Substitutions in a nanobody against an ArsR-type helix-turn-helix protein

The nanobody covers a mostly helical surface of its target, an HTH arsR-type domain-containing protein from Chloroflexota. A largely hydrophobic patch lies on one side, with two acidic residues near the middle and basic residues on the strands beyond. All structures and outcomes here are computed predictions, untested by experiment.

Target sequence: MIDKCDISSVDEQTAGRVASLFESLSDPTRVRIISALVAGEVNVGDLVQAMGLSKSAISHQLRGLRDKRVIRARKKGRKVFISLDDEHISELFKRGLDHVCHE

Starting nanobody: DVQLVESGGGLVQAGGSLRLSCAASGFSISDAQLYWGRQAPGKGREWVSFIIGLFGLKAYASSVKGRFTISRDNAKNTLYLQMNNLKPEDTALYYCAKYNGKGDDDDFFSWGQGTQVTVSS

Here is the predicted structure of the unmutated complex.
């Protein structure tokens, strides 16, 4: 039994959701996409150019991230902008980066 | 407030090199979305190069790829454009810009005033 303000135990559904969040950082391409979004939204066209991968490869990655609610999209005219859906994703990414850069 | 101040422009012979600087204040460049653009006399603005995010993902217009290099120095909060093998068609006012994102729904940039680059044959 979990207290309302106590997270000393985690049910299976919550554990699965936390695992899904970590999975968002399990691929170098996804990590590079997330690194671009840390400071705010990015135009998808610019992201594709900067990633040096095909448009289809980037679109596939973005669709997966949207399906997992890691990113969200905003349209304005013919432009699509993406941003992190949850600022905790950027915090997790930064902590992982800090860890791997320590000696 | 956001400020961008370009420097390093000038007159140079074709085949020469210049390094442009864009000193930023009011924000950290380390994870920002930053652009170098240019505008030749009587022509519209065009993007030349940009750098995005913490890992510094970079892109270049086809007309400058292999000759120009964008970089940044986070300690000096300064963006650079190294321009090598300059051609007369590179003559333009060069400016840096920061994408501010939306506070409510607008695409907009903060712009520098620009630095003139003139390449003579």
């Amino acid at each position: 039994m979990i207290d309302k303000c106590d997270i000393s135990s985690v049910d299976e559904q919550t554990a699965g959701r936390v695992a899904s969040l970590f999975e968002s950082l399990s691929d170098p391409t996804r990590v590079r996409i997330i690194s671009a979004l840390v400071a705010g939204e990015v135009n998808v066209g610019d992201l594709v150019q900067a990633m040096g991968l095909s448009k289809s490869a980037i679109s596939h990655q973005l669709r997966g991230l949207r399906d997992k609610r890691v990113i969200r999209a905003r349209k304005k005219g013919r432009k699509v902008f993406i941003s992190l859906d949850d600022e905790h994703i950027s915090e997790l990414f930064k902590r992982g980066l800090d860890h791997v850069c320590h000696e | 407030d956001v400020q961008l101040v370009e420097s390093g422009g000038g007159l140079v012979q074709a085949g020469g090199s210049l390094r442009l600087s864009c000193a930023a204040s009011g924000f950290s460049i380390s994870d920002a979305q930053l652009y170098w653009g240019r505008q030749a006399p009587g022509k519209g603005r065009e993007w030349v190069s940009f750098i995005i995010g913490l890992f510094g993902l970079k892109a270049y217009a086809s007309s400058v790829k292999g000759r120009f290099t964008i970089s940044r120095d986070n300690a000096k909060n300064t963006l650079y454009l190294q321009m090598n093998n300059l051609k007369p068609e590179d003559t333009a006012l060069y400016y840096c810009a920061k994408y501010n994102g939306k506070g409510d729904d607008d695409d907009f940039f903060s712009w520098g005033q620009g630095t003139q680059v003139t390449v003579s044959s």

Numbering is sequential along each chain, not an antibody scheme. Substitutions are always in the nanobody, and each variant is built on the parent, the best design so far.

1. Gln33Asn and Tyr99Arg replace two hydrogen-bond partners of target Glu41, which also touch target Val42 and Phe81, respectively. The pair is predicted to be deleterious. Arg99 forms a salt bridge with Glu41 but sits near target Arg74, and the shorter Asn33 loses its hydrogen bond. These costs may outweigh the gain.

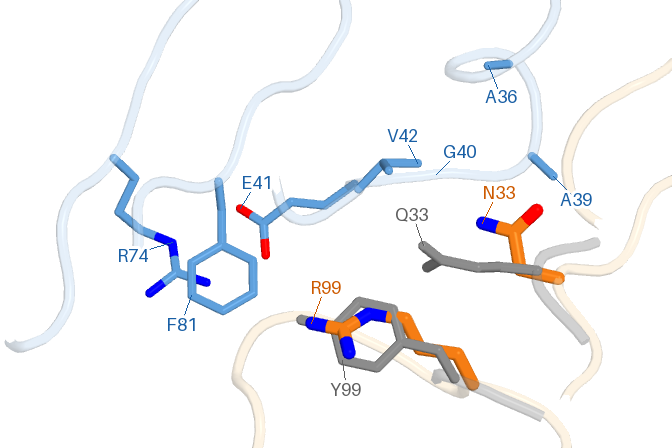
Gln33Asn and Tyr99Arg near target Glu41 and Arg74, with old side chains gray, new ones orange and target residues blue. Throughout, dashed lines are the polar contacts of just the one model drawn; the text goes by what most predictions agree on, which may be fewer bonds.

2. Gln33Asn and Tyr99Arg return alongside Ile52Leu and Leu54Ile in CDR2. Ile52 touches target Val42 and Asp46, and Leu54 meets target Ser35 and Phe93. This set is predicted to be beneficial and becomes the parent. Leu52 lies against target Ala36 and Ala50, Ile54 reaches target Phe93 and Leu97, and Asn33 hydrogen-bonds to the Ala36 backbone. The CDR2 pair makes the difference from variant 1, perhaps by fitting the helices better.

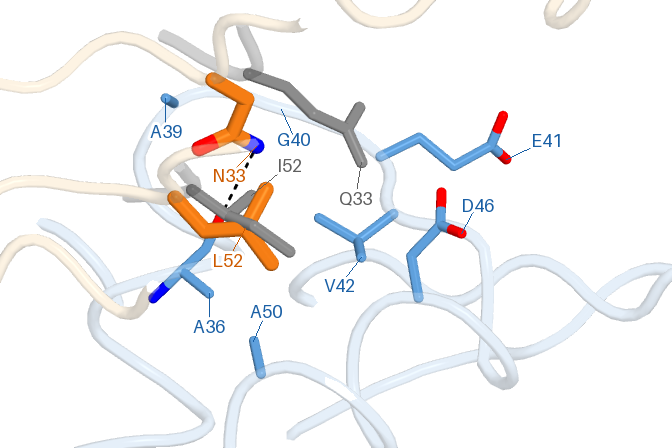
Ile52Leu and Gln33Asn near target Ala36, Val42 and Ala50.

3. Phe55Asp comes with Asp106Ile. Phe55 nestles among target Val31, Arg32, Ser35, Phe93 and Leu97, while Asp106 touches target Phe81. The predicted effect is strongly deleterious, with no reliable placement of the nanobody. A carboxylate in the hydrophobic patch is a plausible cause, though it is not tested alone.

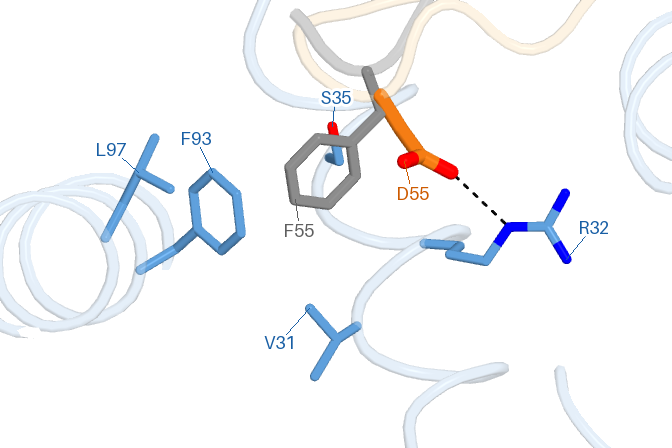
Phe55Asp among target Val31, Phe93 and Leu97.

4. Tyr35His, Leu52Tyr, Lys102Glu and Asp106Pro span all three CDRs. Tyr35 hydrogen-bonds to target Asp46, Leu52 and Asp106 sit as above, and Lys102 has no stable partner. Together they are predicted to be neutral, so the parent stays. Glu102 pairs with target Arg74, but the Asp46 bond and the Arg99 salt bridge disappear, suggesting an even trade.

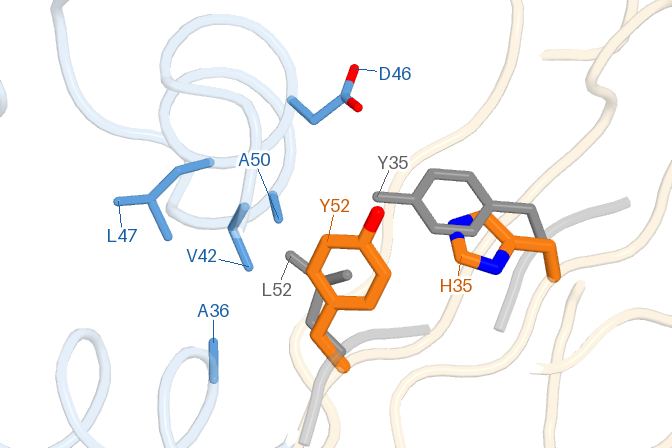
Leu52Tyr and Tyr35His near target Ala36, Val42 and Asp46.

5. Asp31Leu, Leu52Trp, Leu57Phe and Asp106Ser come next. Both original leucines touch target Ala50, with Leu57 also on target Arg32; Asp31 grazes target Ala39 and Asp106 meets target Phe81. The combination is predicted to be strongly deleterious. No dependable complex emerges, possibly because the larger rings crowd the helices.

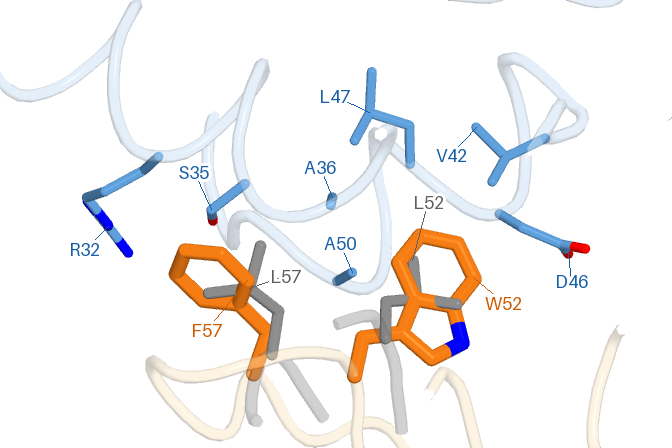
Leu52Trp and Leu57Phe near target Arg32, Ala36 and Ala50.

6. This variant combines Asp31Thr, Phe50Asp, Leu52Ile and Asp107Lys. Phe50 rests on target Asp46 and Gln49, Leu52 covers the two alanines, and both original aspartates are peripheral. The result is predicted to be strongly deleterious, and the binding mode is uncertain. Swapping a ring for a negative charge beside Asp46 may contribute.

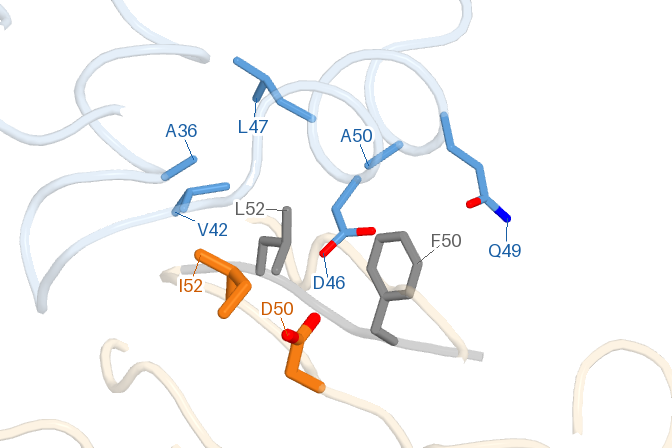
Leu52Ile and Phe50Asp near target Asp46, Gln49 and Ala50.

7. Gly53His and Lys58Met alter CDR2, where Gly53 skims target Ser35 and Ala36, and Lys58 skims target Gln49 and Ala50. A strongly deleterious effect is predicted, without a trustworthy pose. Position 53 may lack room for a side chain or need glycine's flexibility, although Lys58Met could also be responsible.

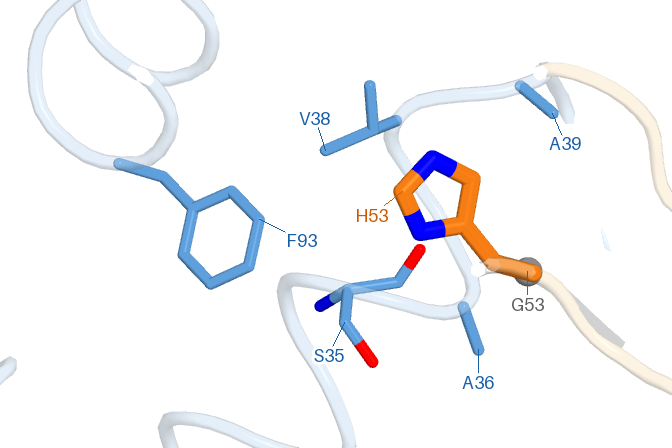
Gly53His beside target Ser35 and Ala36.

8. Asp31Thr, Asn33His, Asp106Lys and Asp107Asn replace three aspartates at the interface edge, plus the asparagine bonded to target Ala36. These are predicted to be strongly deleterious, leaving the contacts unresolved. Losing that bond could matter, as could making CDR3 more positive near the target's basic strands.

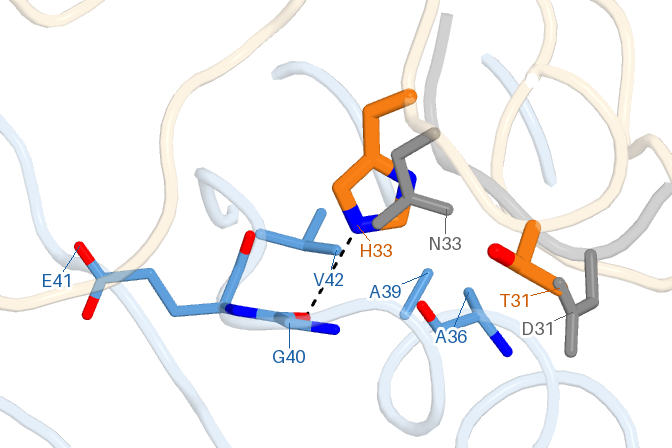
Asn33His and Asp31Thr near target Ala36 and Ala39.

9. Ala32Glu and Phe108Pro affect an alanine that brushes target Ala39 and a phenylalanine with no lasting contact. The pair is predicted to be beneficial and is carried forward. Neither new residue gains a partner, though Leu52 now reaches target Leu47. The contacts do not clearly explain the improvement.

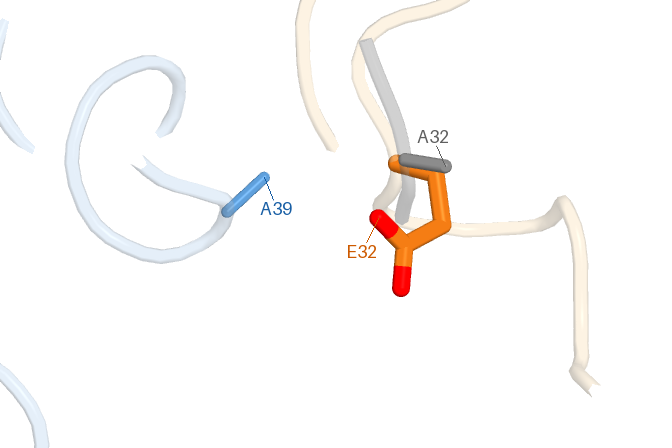
Ala32Glu beside target Ala39.

10. Ile29Val accompanies Tyr35Asp in CDR1. Ile29 makes no persistent contact, and Tyr35 by now only grazes target Asp46. Predicted to be beneficial, this variant becomes the parent. Neither new residue engages the target, so the effect is probably indirect. Arg99 gains a salt bridge to Asp46, framework Trp47 meets target Gln49, and Phe50 reaches target Ala50, while Leu52 and Ala59 give up some packing.

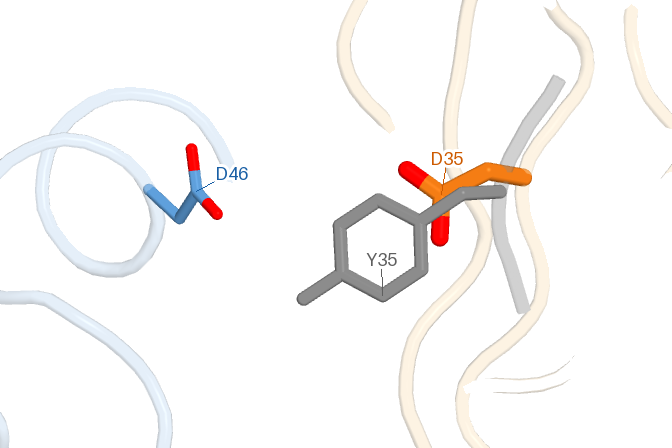
Tyr35Asp near target Asp46.

11. Ile54Val shortens a residue lying on target Phe93 and Leu97, and Gly103Arg replaces one lightly touching target Glu41, Arg74 and Phe81. The predicted effect is neutral, and neither is kept. Val54 retains both partners. Arg103 lies against Glu41 and Arg74, where repulsion from the latter may offset the added packing.

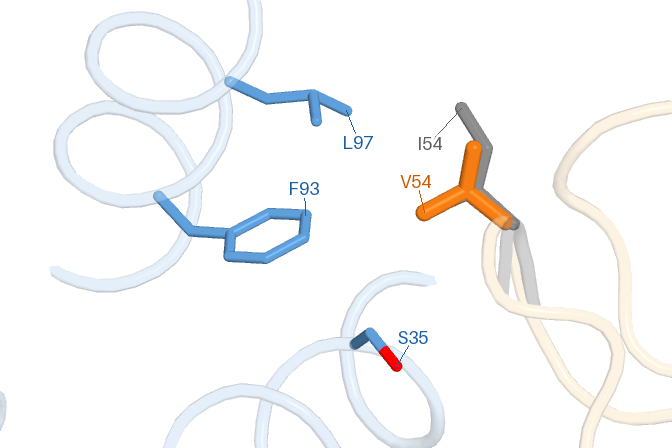
Ile54Val beside target Phe93 and Leu97.

12. Glu32Phe and Leu57Phe replace a glutamate near target Ala39 and the leucine on target Arg32 and Ala50. They are predicted to be strongly deleterious. Phe57 adds contacts with target Ala36 and Met51, but Asn33 and Leu52 both lose hold of Ala36, suggesting that the ring displaces them.

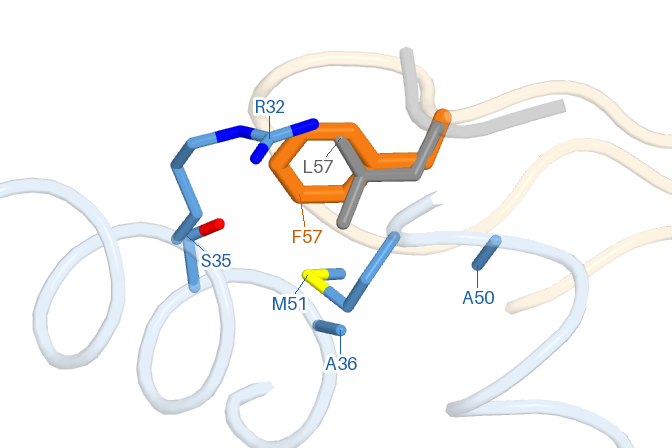
Leu57Phe among target Arg32, Ala36, Ala50 and Met51.

13. Ile54Leu and Phe55Ala change the two residues covering the patch around target Phe93. The prediction is strongly deleterious. Leu54 keeps its packing and makes a backbone hydrogen bond to target Ser35, whereas Ala55 hardly reaches the surface. Since the starting design also has Leu54, the missing ring is the likelier cause.

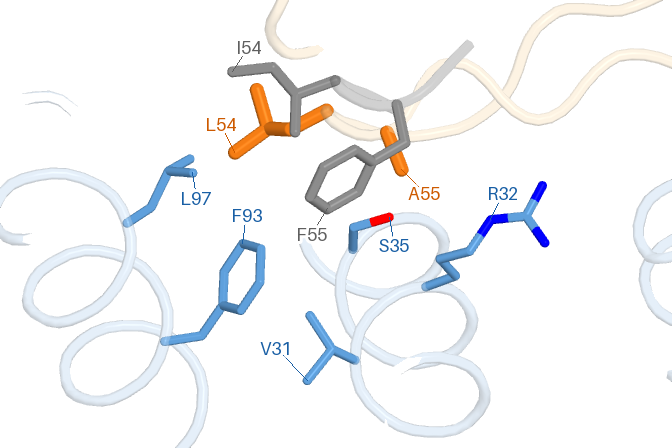
Phe55Ala and Ile54Leu near target Val31, Phe93 and Leu97.

14. Leu57Tyr revisits the contact with target Arg32 and Ala50, while Asp105Tyr replaces a residue brushing target Lys76. This variant is predicted to be strongly deleterious. Tyr57 hydrogen-bonds to target Ser35 and CDR3 gains salt bridges, yet Asn33 and Leu52 lose target Ala36, and Ile54 loses target Phe93. As in variant 12, a ring here seems to disrupt its neighbors.

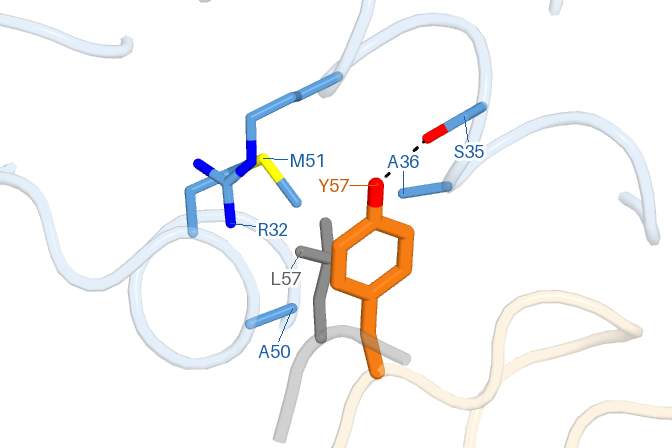
Leu57Tyr near target Ser35, Ala36 and Ala50.

15. Ala59His and Lys102Tyr replace an alanine against target Gln49 and a lysine just reaching target Glu41. The outcome is predicted to be strongly deleterious. His59 hydrogen-bonds to Gln49 and Tyr102 rests on Glu41, while Trp47 loses Gln49. These changes do not readily explain so large a drop.

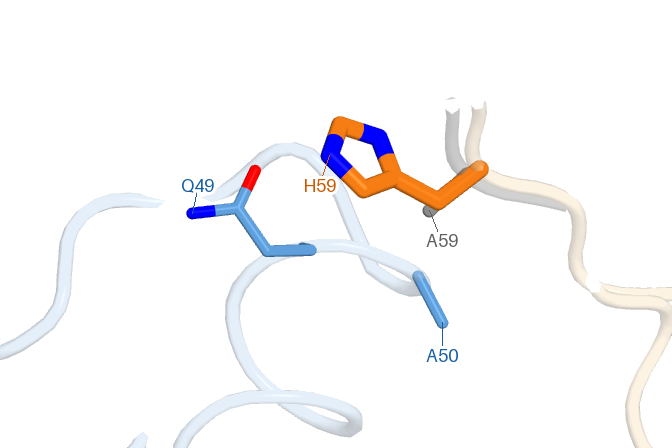
Ala59His beside target Gln49 and Ala50.

16. Asp31Glu, Phe50Tyr, Phe55Tyr and Asp104Arg change two peripheral aspartates, the ring on target Asp46 and Ala50, and the ring in the hydrophobic patch. Their joint effect is predicted to be strongly deleterious, with no convincing docked arrangement. Buried hydroxyls, or Arg104 approaching target Arg74, could be to blame.

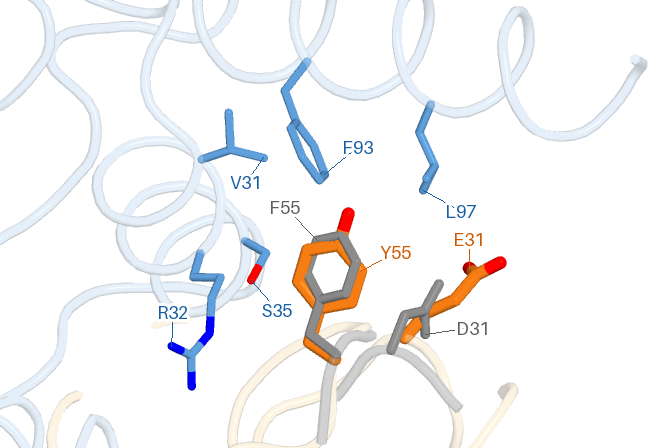
Phe55Tyr and Asp31Glu, shown with target Val31, Phe93 and Leu97.

The best design is variant 10, which carries Ile29Val, Ala32Glu, Gln33Asn, Tyr35Asp, Ile52Leu, Leu54Ile, Tyr99Arg and Phe108Pro. It is predicted to be far better than the start, with a confidently modelled interface.

Final nanobody: DVQLVESGGGLVQAGGSLRLSCAASGFSVSDENLDWGRQAPGKGREWVSFILGIFGLKAYASSVKGRFTISRDNAKNTLYLQMNNLKPEDTALYYCAKRNGKGDDDDPFSWGQGTQVTVSS

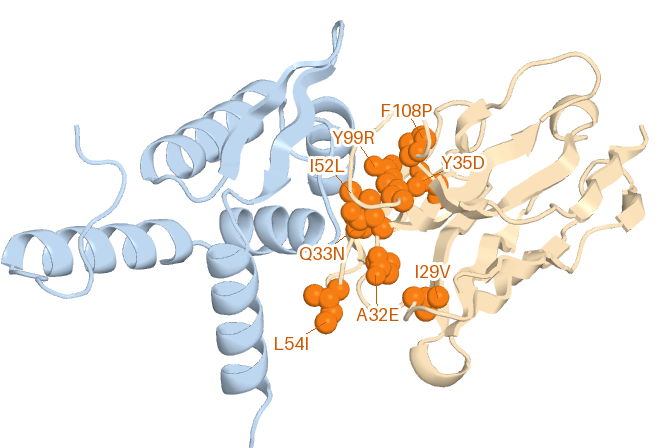
The final complex, with the target pale blue, the nanobody pale orange and side chains that differ from the start as orange spheres.

For this target, the predictions favor a hydrophobic CDR2 closely fitted to the helices. Phe55 and an aliphatic residue at 54 cover the patch around target Phe93 and Leu97. Leucines at 52 and 57 cover target Ala36, Arg32 and Ala50, while Phe50, Trp47 and a small Ala59 meet the stretch from target Asp46 to Ala50. The favored polar links join Asn33 to the target Ala36 backbone, Arg99 to target Asp46, and the Gly101 backbone to that of target Glu41.

The predictions disfavor small or more polar replacements for Phe55, more polar ones for Phe50, rings at 57, and added bulk at 53 or 59, though each warning rests on variants with several substitutions. Overall, they favor preserving the fit around target Ala36 and Phe93 over adding contacts at its expense.